User: A phenylalanine on a DUF2695 domain-containing protein from Planctomycetota sits among several side chains of a nanobody. How does the rest of that interface look?

The target is: MSDPKADARAKLGLSADQFKSLRAFLDGSSFKIKPVCDHSHTRTEEWAGRMGLDMEALVDVLKSMGGACDCKVLAQVTPDKFGW

The starting nanobody is: QVQLVESGGGSVQAGGSLRLSCAASGSISGIDMMGWFRQAPGKEREGVAALTTRSGTTYYANSVKGRFTVSLDNAKNTVYLQMNSLKPEDTALYYCAAKELLISRDGSFSEKDYWGQGTQVTVSA

Modelled complex:
Amino acid sequence: MSDPKADARAKLGLSADQFKSLRAFLDGSSFKIKPVCDHSHTRTEEWAGRMGLDMEALVDVLKSMGGACDCKVLAQVTPDKFGW
Amino acid sequence: QVQLVESGGGSVQAGGSLRLSCAASGSISGIDMMGWFRQAPGKEREGVAALTTRSGTTYYANSVKGRFTVSLDNAKNTVYLQMNSLKPEDTALYYCAAKELLISRDGSFSEKDYWGQGTQVTVSA
């Protein structure tokens, strides 16, 4: 019997702390100006590059979880999906 | 270790334009975001416009969207704020700000903020 949240964590391939870091990086609240969605993964790819991760692989996983762009990653790929 | 120097403020009549400049110097390679804040007397400081230095994603407050444009000249390490269709309510002290985002592979995340001295923009009716 599989654990859906454990399966999701395994697919994501990030630690809880790395995932928290991605979400903080995508969140524009640091200047109190909400990011305008450009329907791309530009910020996710920038984060992945700085982390030394395969950015295409990460983006593909995030898309499969509803993260069709940076704004959808924040809205749809939420900690509760992973039990975090 | 980052210095930000603003220029370009001044007085203009409503409907006019101004361009603010913010030259960055020092250890600037780590800067992730640069942008503009403003504070009018008796009001809280508010974010106006910002951009990410590596990817060029821009952010605008609703009150300025369509009228202001933020841009970056990487060769000069200078961020600009082009302000068009100025209104009296745009009158404020405008600050340049920069943010360094410190991330590591283990997920550690922290921020460091740098601020300029501010430049006054006054828009008369």

Expert: That residue, target F31, meets binder M33, F37, A50, A97 and K99, numbering each chain sequentially. CDR3 also covers a helical surface including target S21, A24, F25 and M51, while CDR1 and CDR2 reach the charged target residues R43, E46 and R50. All structures and binding effects here are computational predictions, with no experimental measurements behind them.

User: Take that nanobody as the parent sequence. Its T58 and A98 graze target V36 and F31, while R105 hydrogen-bonds to target Q18 and M51. Does T58I/A98I/R105E bind more tightly or more loosely?

Expert: More loosely, by prediction, so the parent sequence stays. No reliable pose emerges, leaving the cause unclear.

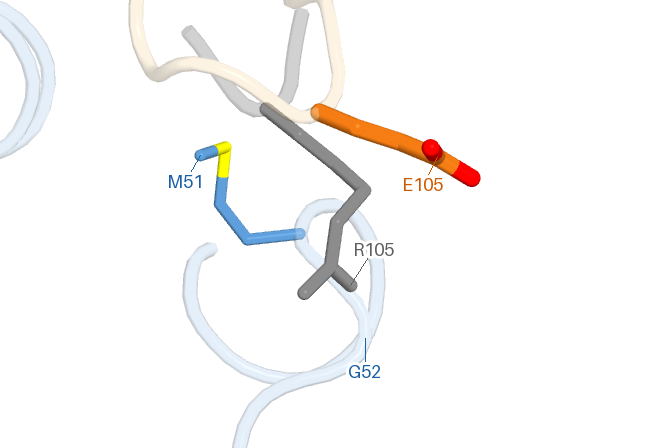
R105E near target M51 and G52, with the old side chain gray, the new one orange and target residues blue. Throughout, dashed lines are the polar contacts of just the one model drawn; some don't hold up in repeat predictions, and the text doesn't count them.

User: Binder E111 in CDR3 brushes target S30. Does E111I outperform the parent sequence?

Expert: It is predicted to, and the edit is kept. I111 only skims target A24, but binder K99, F37 and L101 gain contacts with target D27, K32 and A24 respectively, while bonds to target R50 are lost. Removing the charge may help the loop settle differently.

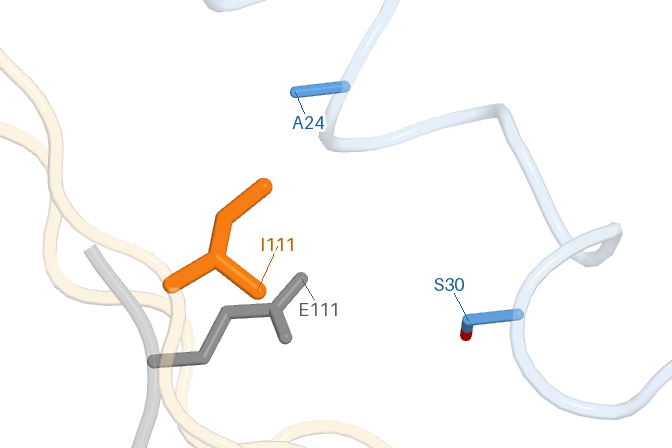
E111I beside target A24 and S30.

User: Binder L101 rests on target A24 and F25. Would binding be better or worse after L101F?

Expert: Neither; predicted binding is similar, so leucine stays. F101 keeps target F25, gives up A24 and makes a backbone hydrogen bond to R50. Either large hydrophobic side chain seems to suit this patch.

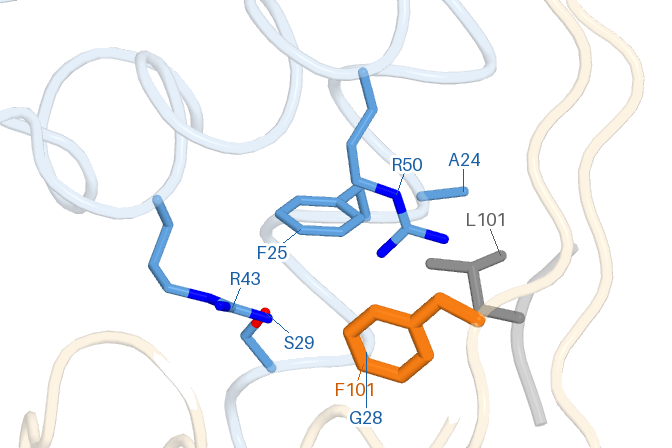
L101F with target A24, F25, R43 and R50.

User: Binder G107 lightly touches target D17, Q18, S21 and M51. How would you describe the impact of G107L?

Expert: Strongly negative in the prediction, so it is dropped. L107 lies against target Q18, and binder R105 loses its backbone hydrogen bond to that residue. The loop probably needs glycine's small size or backbone freedom.

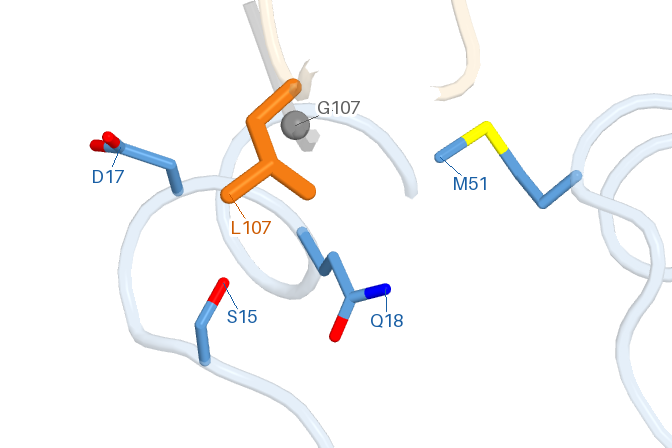
G107L among target S15, D17, Q18 and M51.

User: Binder S55 grazes target T42, R43 and E46, R105 contacts Q18 and M51, and F109 covers K20, S21 and A24. Does S55K/R105K/F109S tighten or loosen binding?

Expert: It loosens predicted binding, and the parent sequence stands. The pose shifts: K55 forms a salt bridge with target E45, K105 has no lasting contact, and S109 hydrogen-bonds to target S21 and W47. These polar bonds may not repay the lost packing, though no edit can be singled out.

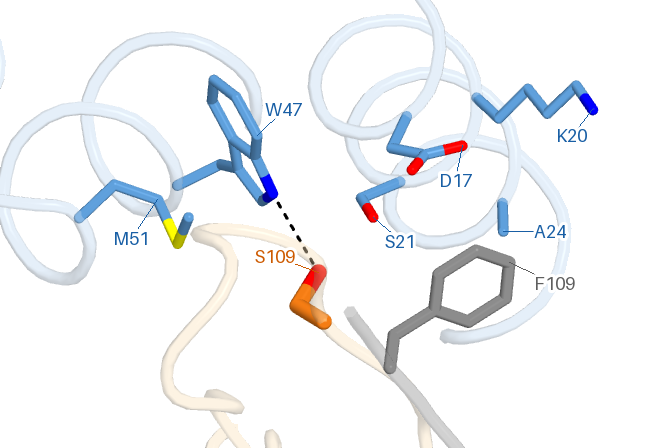
F109S near target K20, S21, A24 and W47.

User: Binder K99 touches target F31 and bonds to the backbone of A24 and D27. L101 sits on target A24 and F25, while L102 has no stable partner. Does K99R/L101F/L102R outperform the parent sequence?

Expert: Yes, as computed, and it becomes the parent sequence. R99 lies on target F31 despite the nearby positive R43. F101 covers target A24 and F25 and makes a backbone hydrogen bond to R50, which binder R102 just reaches. Since L101F alone is neutral, the gain probably involves one or both arginines, perhaps together with the ring.

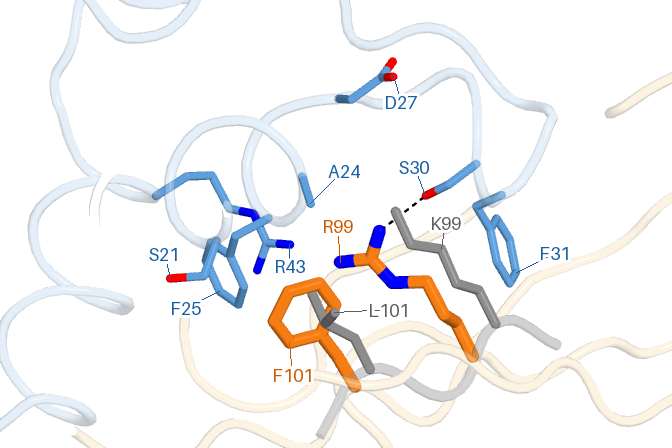
K99R/L101F with target A24, F25, F31 and R43.

User: Binder S55 still skims target T42, R43 and E46, R102 brushes R50, and F109 covers K20, S21 and A24. Is binding better or worse after S55R/R102L/F109V?

Expert: Much worse, the prediction says, so none is kept. R55 pairs with target E45, L102 loses touch, and V109 holds target S21 and A24 but not K20. Both designs that shrink F109 suffer, suggesting its ring matters, but both also put a positive charge at binder position 55.

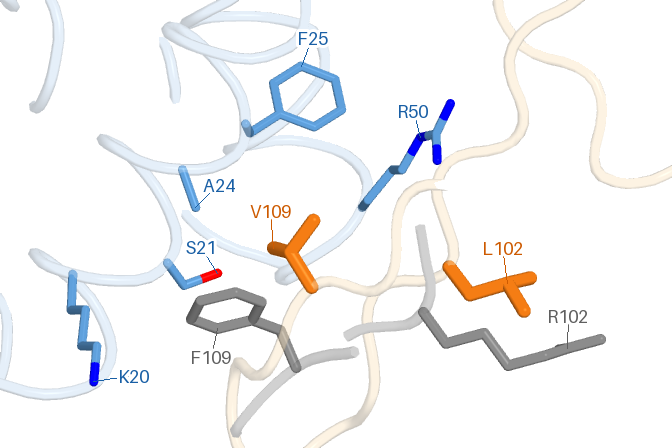
F109V/R102L with target K20, S21, A24 and R50.

User: Binder A97 sits against target F31. What is the impact of A97Y?

Expert: Negligible, as modelled, so alanine stays. Y97 also meets target F31, while binder F37 loses target K32. There seems to be room for a ring, but little reward.

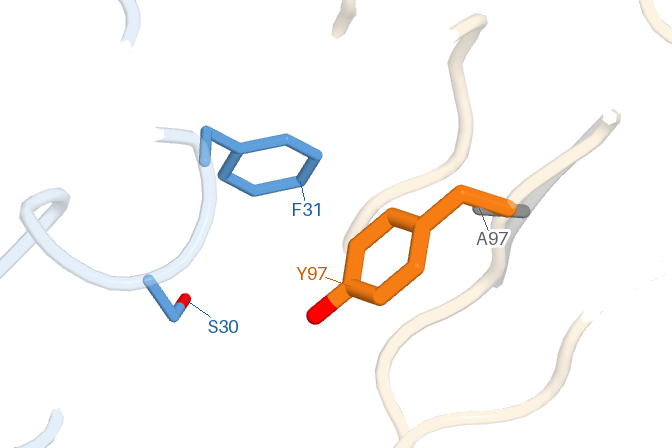
A97Y beside target S30 and F31.

User: Binder M33 in CDR1 also leans on target F31. Does M33E bind more tightly or more loosely?

Expert: Far more loosely, by prediction, and it is discarded. E33 hydrogen-bonds to the backbone of target S30 and F31 and forms a salt bridge with R43, while binder D32 loses its own bridge there. Burying a charge beside an aromatic ring probably costs more than those bonds return.

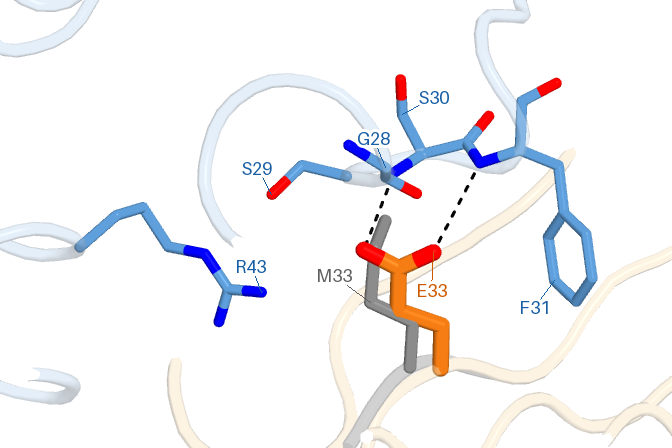
M33E with target S29, S30, F31 and R43.

User: Binder I103 contacts target S21, W47 and M51. Does I103V outperform the parent sequence?

Expert: It does in the prediction, and it is carried forward. Of those partners, V103 keeps only M51. A smaller side chain may fit more comfortably, but the contacts do not explain the gain.

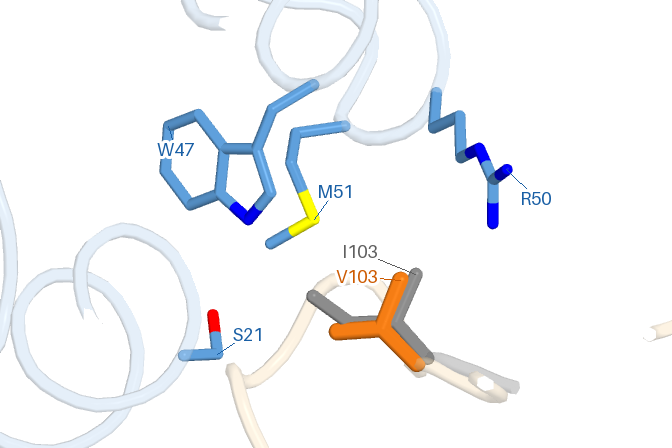
I103V among target S21, W47, R50 and M51.

User: Binder M33 rests on target F31, T58 has no regular contact, and D113 grazes target S30. Would M33I/T58P/D113M bind better or worse?

Expert: Better, as computed, making this the parent sequence. Binder I33 keeps target F31, M113 joins it there, and P58 makes no lasting contact. A more hydrophobic enclosure for the ring is a plausible reason, although the edits are not separated.

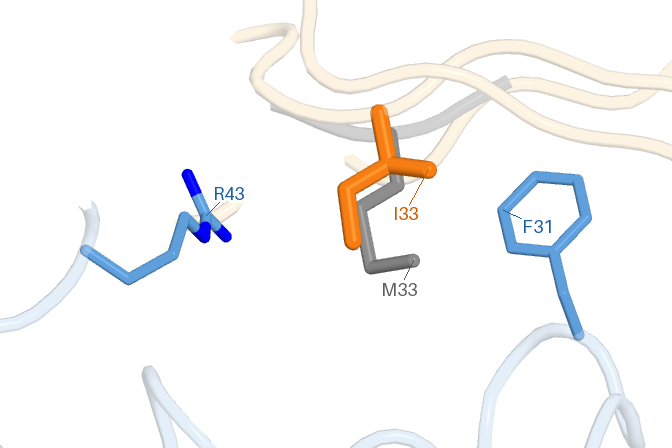
M33I beside target F31 and R43.

User: Binder S104 only just reaches target M51. How does S104D affect binding?

Expert: Negligibly, by prediction, so serine stays. D104 is equally peripheral, and its charge probably remains in water.

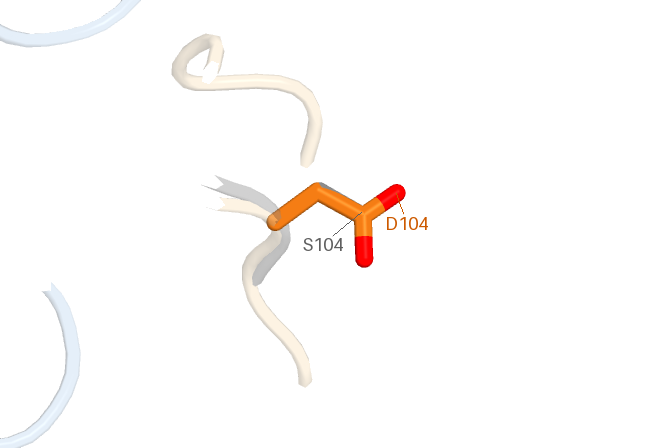
S104D, with no target residue close enough to be drawn.

User: Binder A50 touches target F31, Y59 lies on target I33, and R99 bonds to the backbone of target F25. Does A50T/Y59L/R99W bind more tightly or more loosely?

Expert: Much more loosely, as modelled; the parent sequence stands. T50 leaves target F31, L59 moves to target V36 and D38, and W99 presses on target F25 and F31 without the hydrogen bond. Binder A97 also loses F31, so the added bulk may distort the pocket.

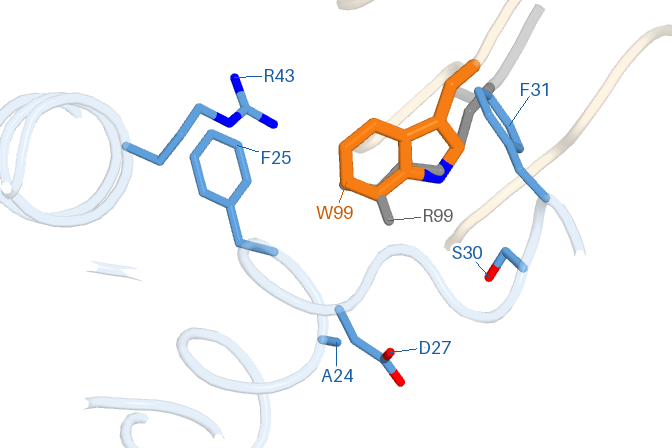
R99W near target F25, F31 and R43.

User: Y59A trims the CDR2 ring that lies on target I33. Does that design outperform the parent sequence?

Expert: No, predicted performance is on par, and tyrosine stays. A59 merely skims target I33, K34 and P35, suggesting that the ring's contact contributes little.

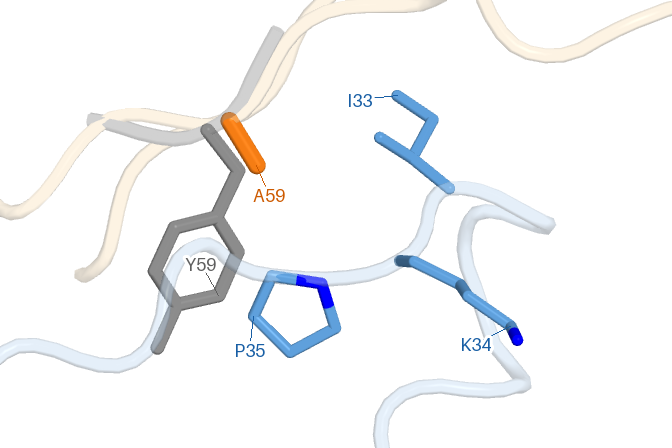
Y59A beside target I33, K34 and P35.

User: Binder D32 touches target F25 and pairs with R43, while R54 and A97 meet target E46 and F31. Is binding better or worse after D32T/R54D/A97D?

Expert: It is expected to be far worse, so the edits are dropped. There is no dependable pose to interpret. Removing a salt bridge, placing an acid near target E46 and burying another beside F31 could each contribute.

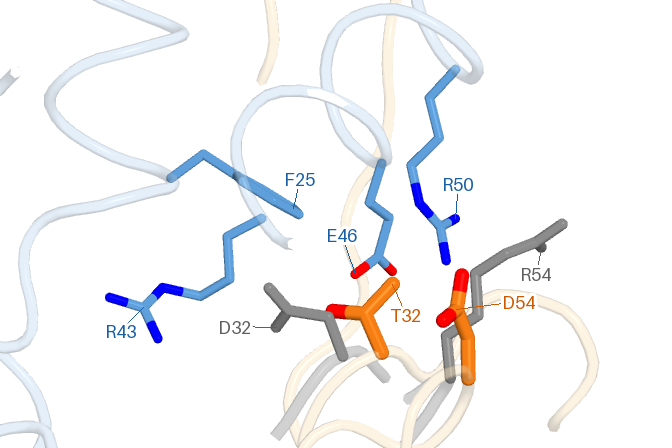
D32T/R54D with target F25, R43, E46 and R50.

User: Binder G35 makes glancing contact with target F31. How would you describe the impact of G35R?

Expert: Negative, according to the prediction, so glycine stays. R35 reaches target F31 and bonds to the backbone of S30, but binder A97 and M113 lose the ring. Arginine probably crowds them out.

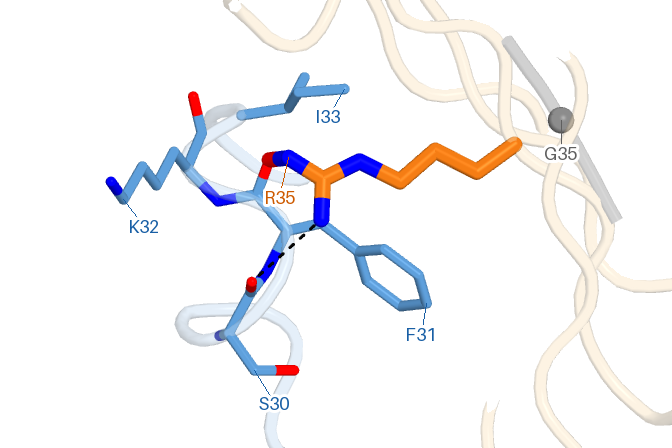
G35R with target S30, F31, K32 and I33.

User: Binder F101 covers target A24 and F25, with a backbone hydrogen bond to R50. Does F101V tighten or loosen binding?

Expert: It greatly loosens predicted binding, and phenylalanine stays. V101 retains target F25 and the hydrogen bond but loses A24. The neutral L101F design also lacks that contact, so the likelier explanation is that valine fills less space than leucine or phenylalanine.

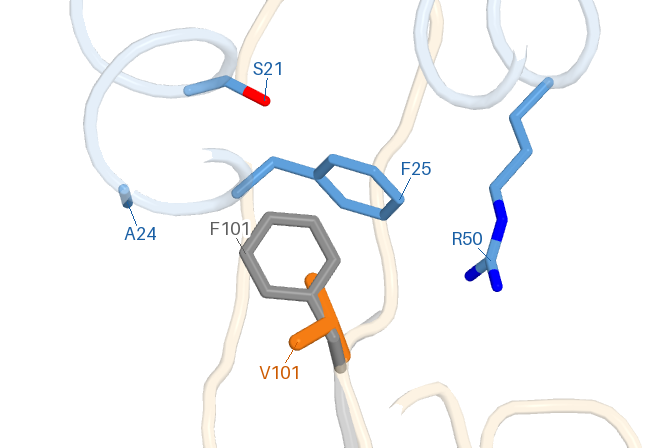
F101V near target S21, A24, F25 and R50.

User: Which design is best overall?

Expert: The one carrying M33I/T58P/K99R/L101F/L102R/I103V/E111I/D113M, predicted to bind far better than the start, with a confidently modelled interface.

Its sequence is: QVQLVESGGGSVQAGGSLRLSCAASGSISGIDIMGWFRQAPGKEREGVAALTTRSGTPYYANSVKGRFTVSLDNAKNTVYLQMNSLKPEDTALYYCAAREFRVSRDGSFSIKMYWGQGTQVTVSA

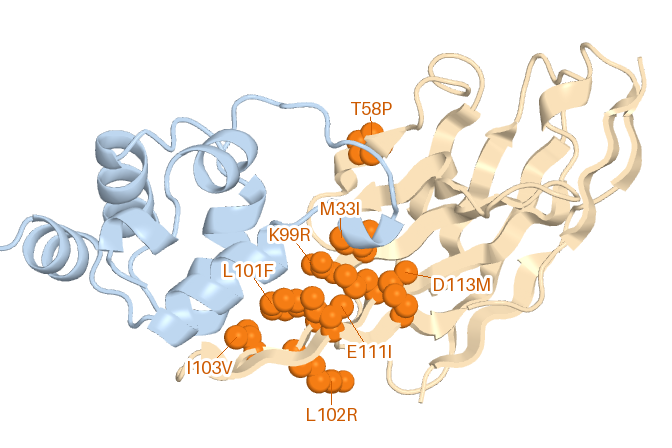
The final complex, with the target pale blue, the binder pale orange and side chains that differ from the start as orange spheres.

User: What does this target want from a binder?

Expert: The predictions favor a hydrophobic pocket around target F31, built from binder I33, F37, A50, A97 and M113, with G35 leaving room. Along the target's helices, they favor a large hydrophobic residue at binder position 101, valine over isoleucine at 103, glycine at 107, isoleucine over glutamate at 111 and probably a ring at 109.

The favored design also keeps polar links from binder D32, R99 and R105 to target R43, F25 and Q18, though none is tested alone. Binder positions 59 and 104 appear tolerant. The predictions disfavor burying an acid beside target F31, crowding its pocket, or giving up hydrophobic packing for extra hydrogen bonds and salt bridges.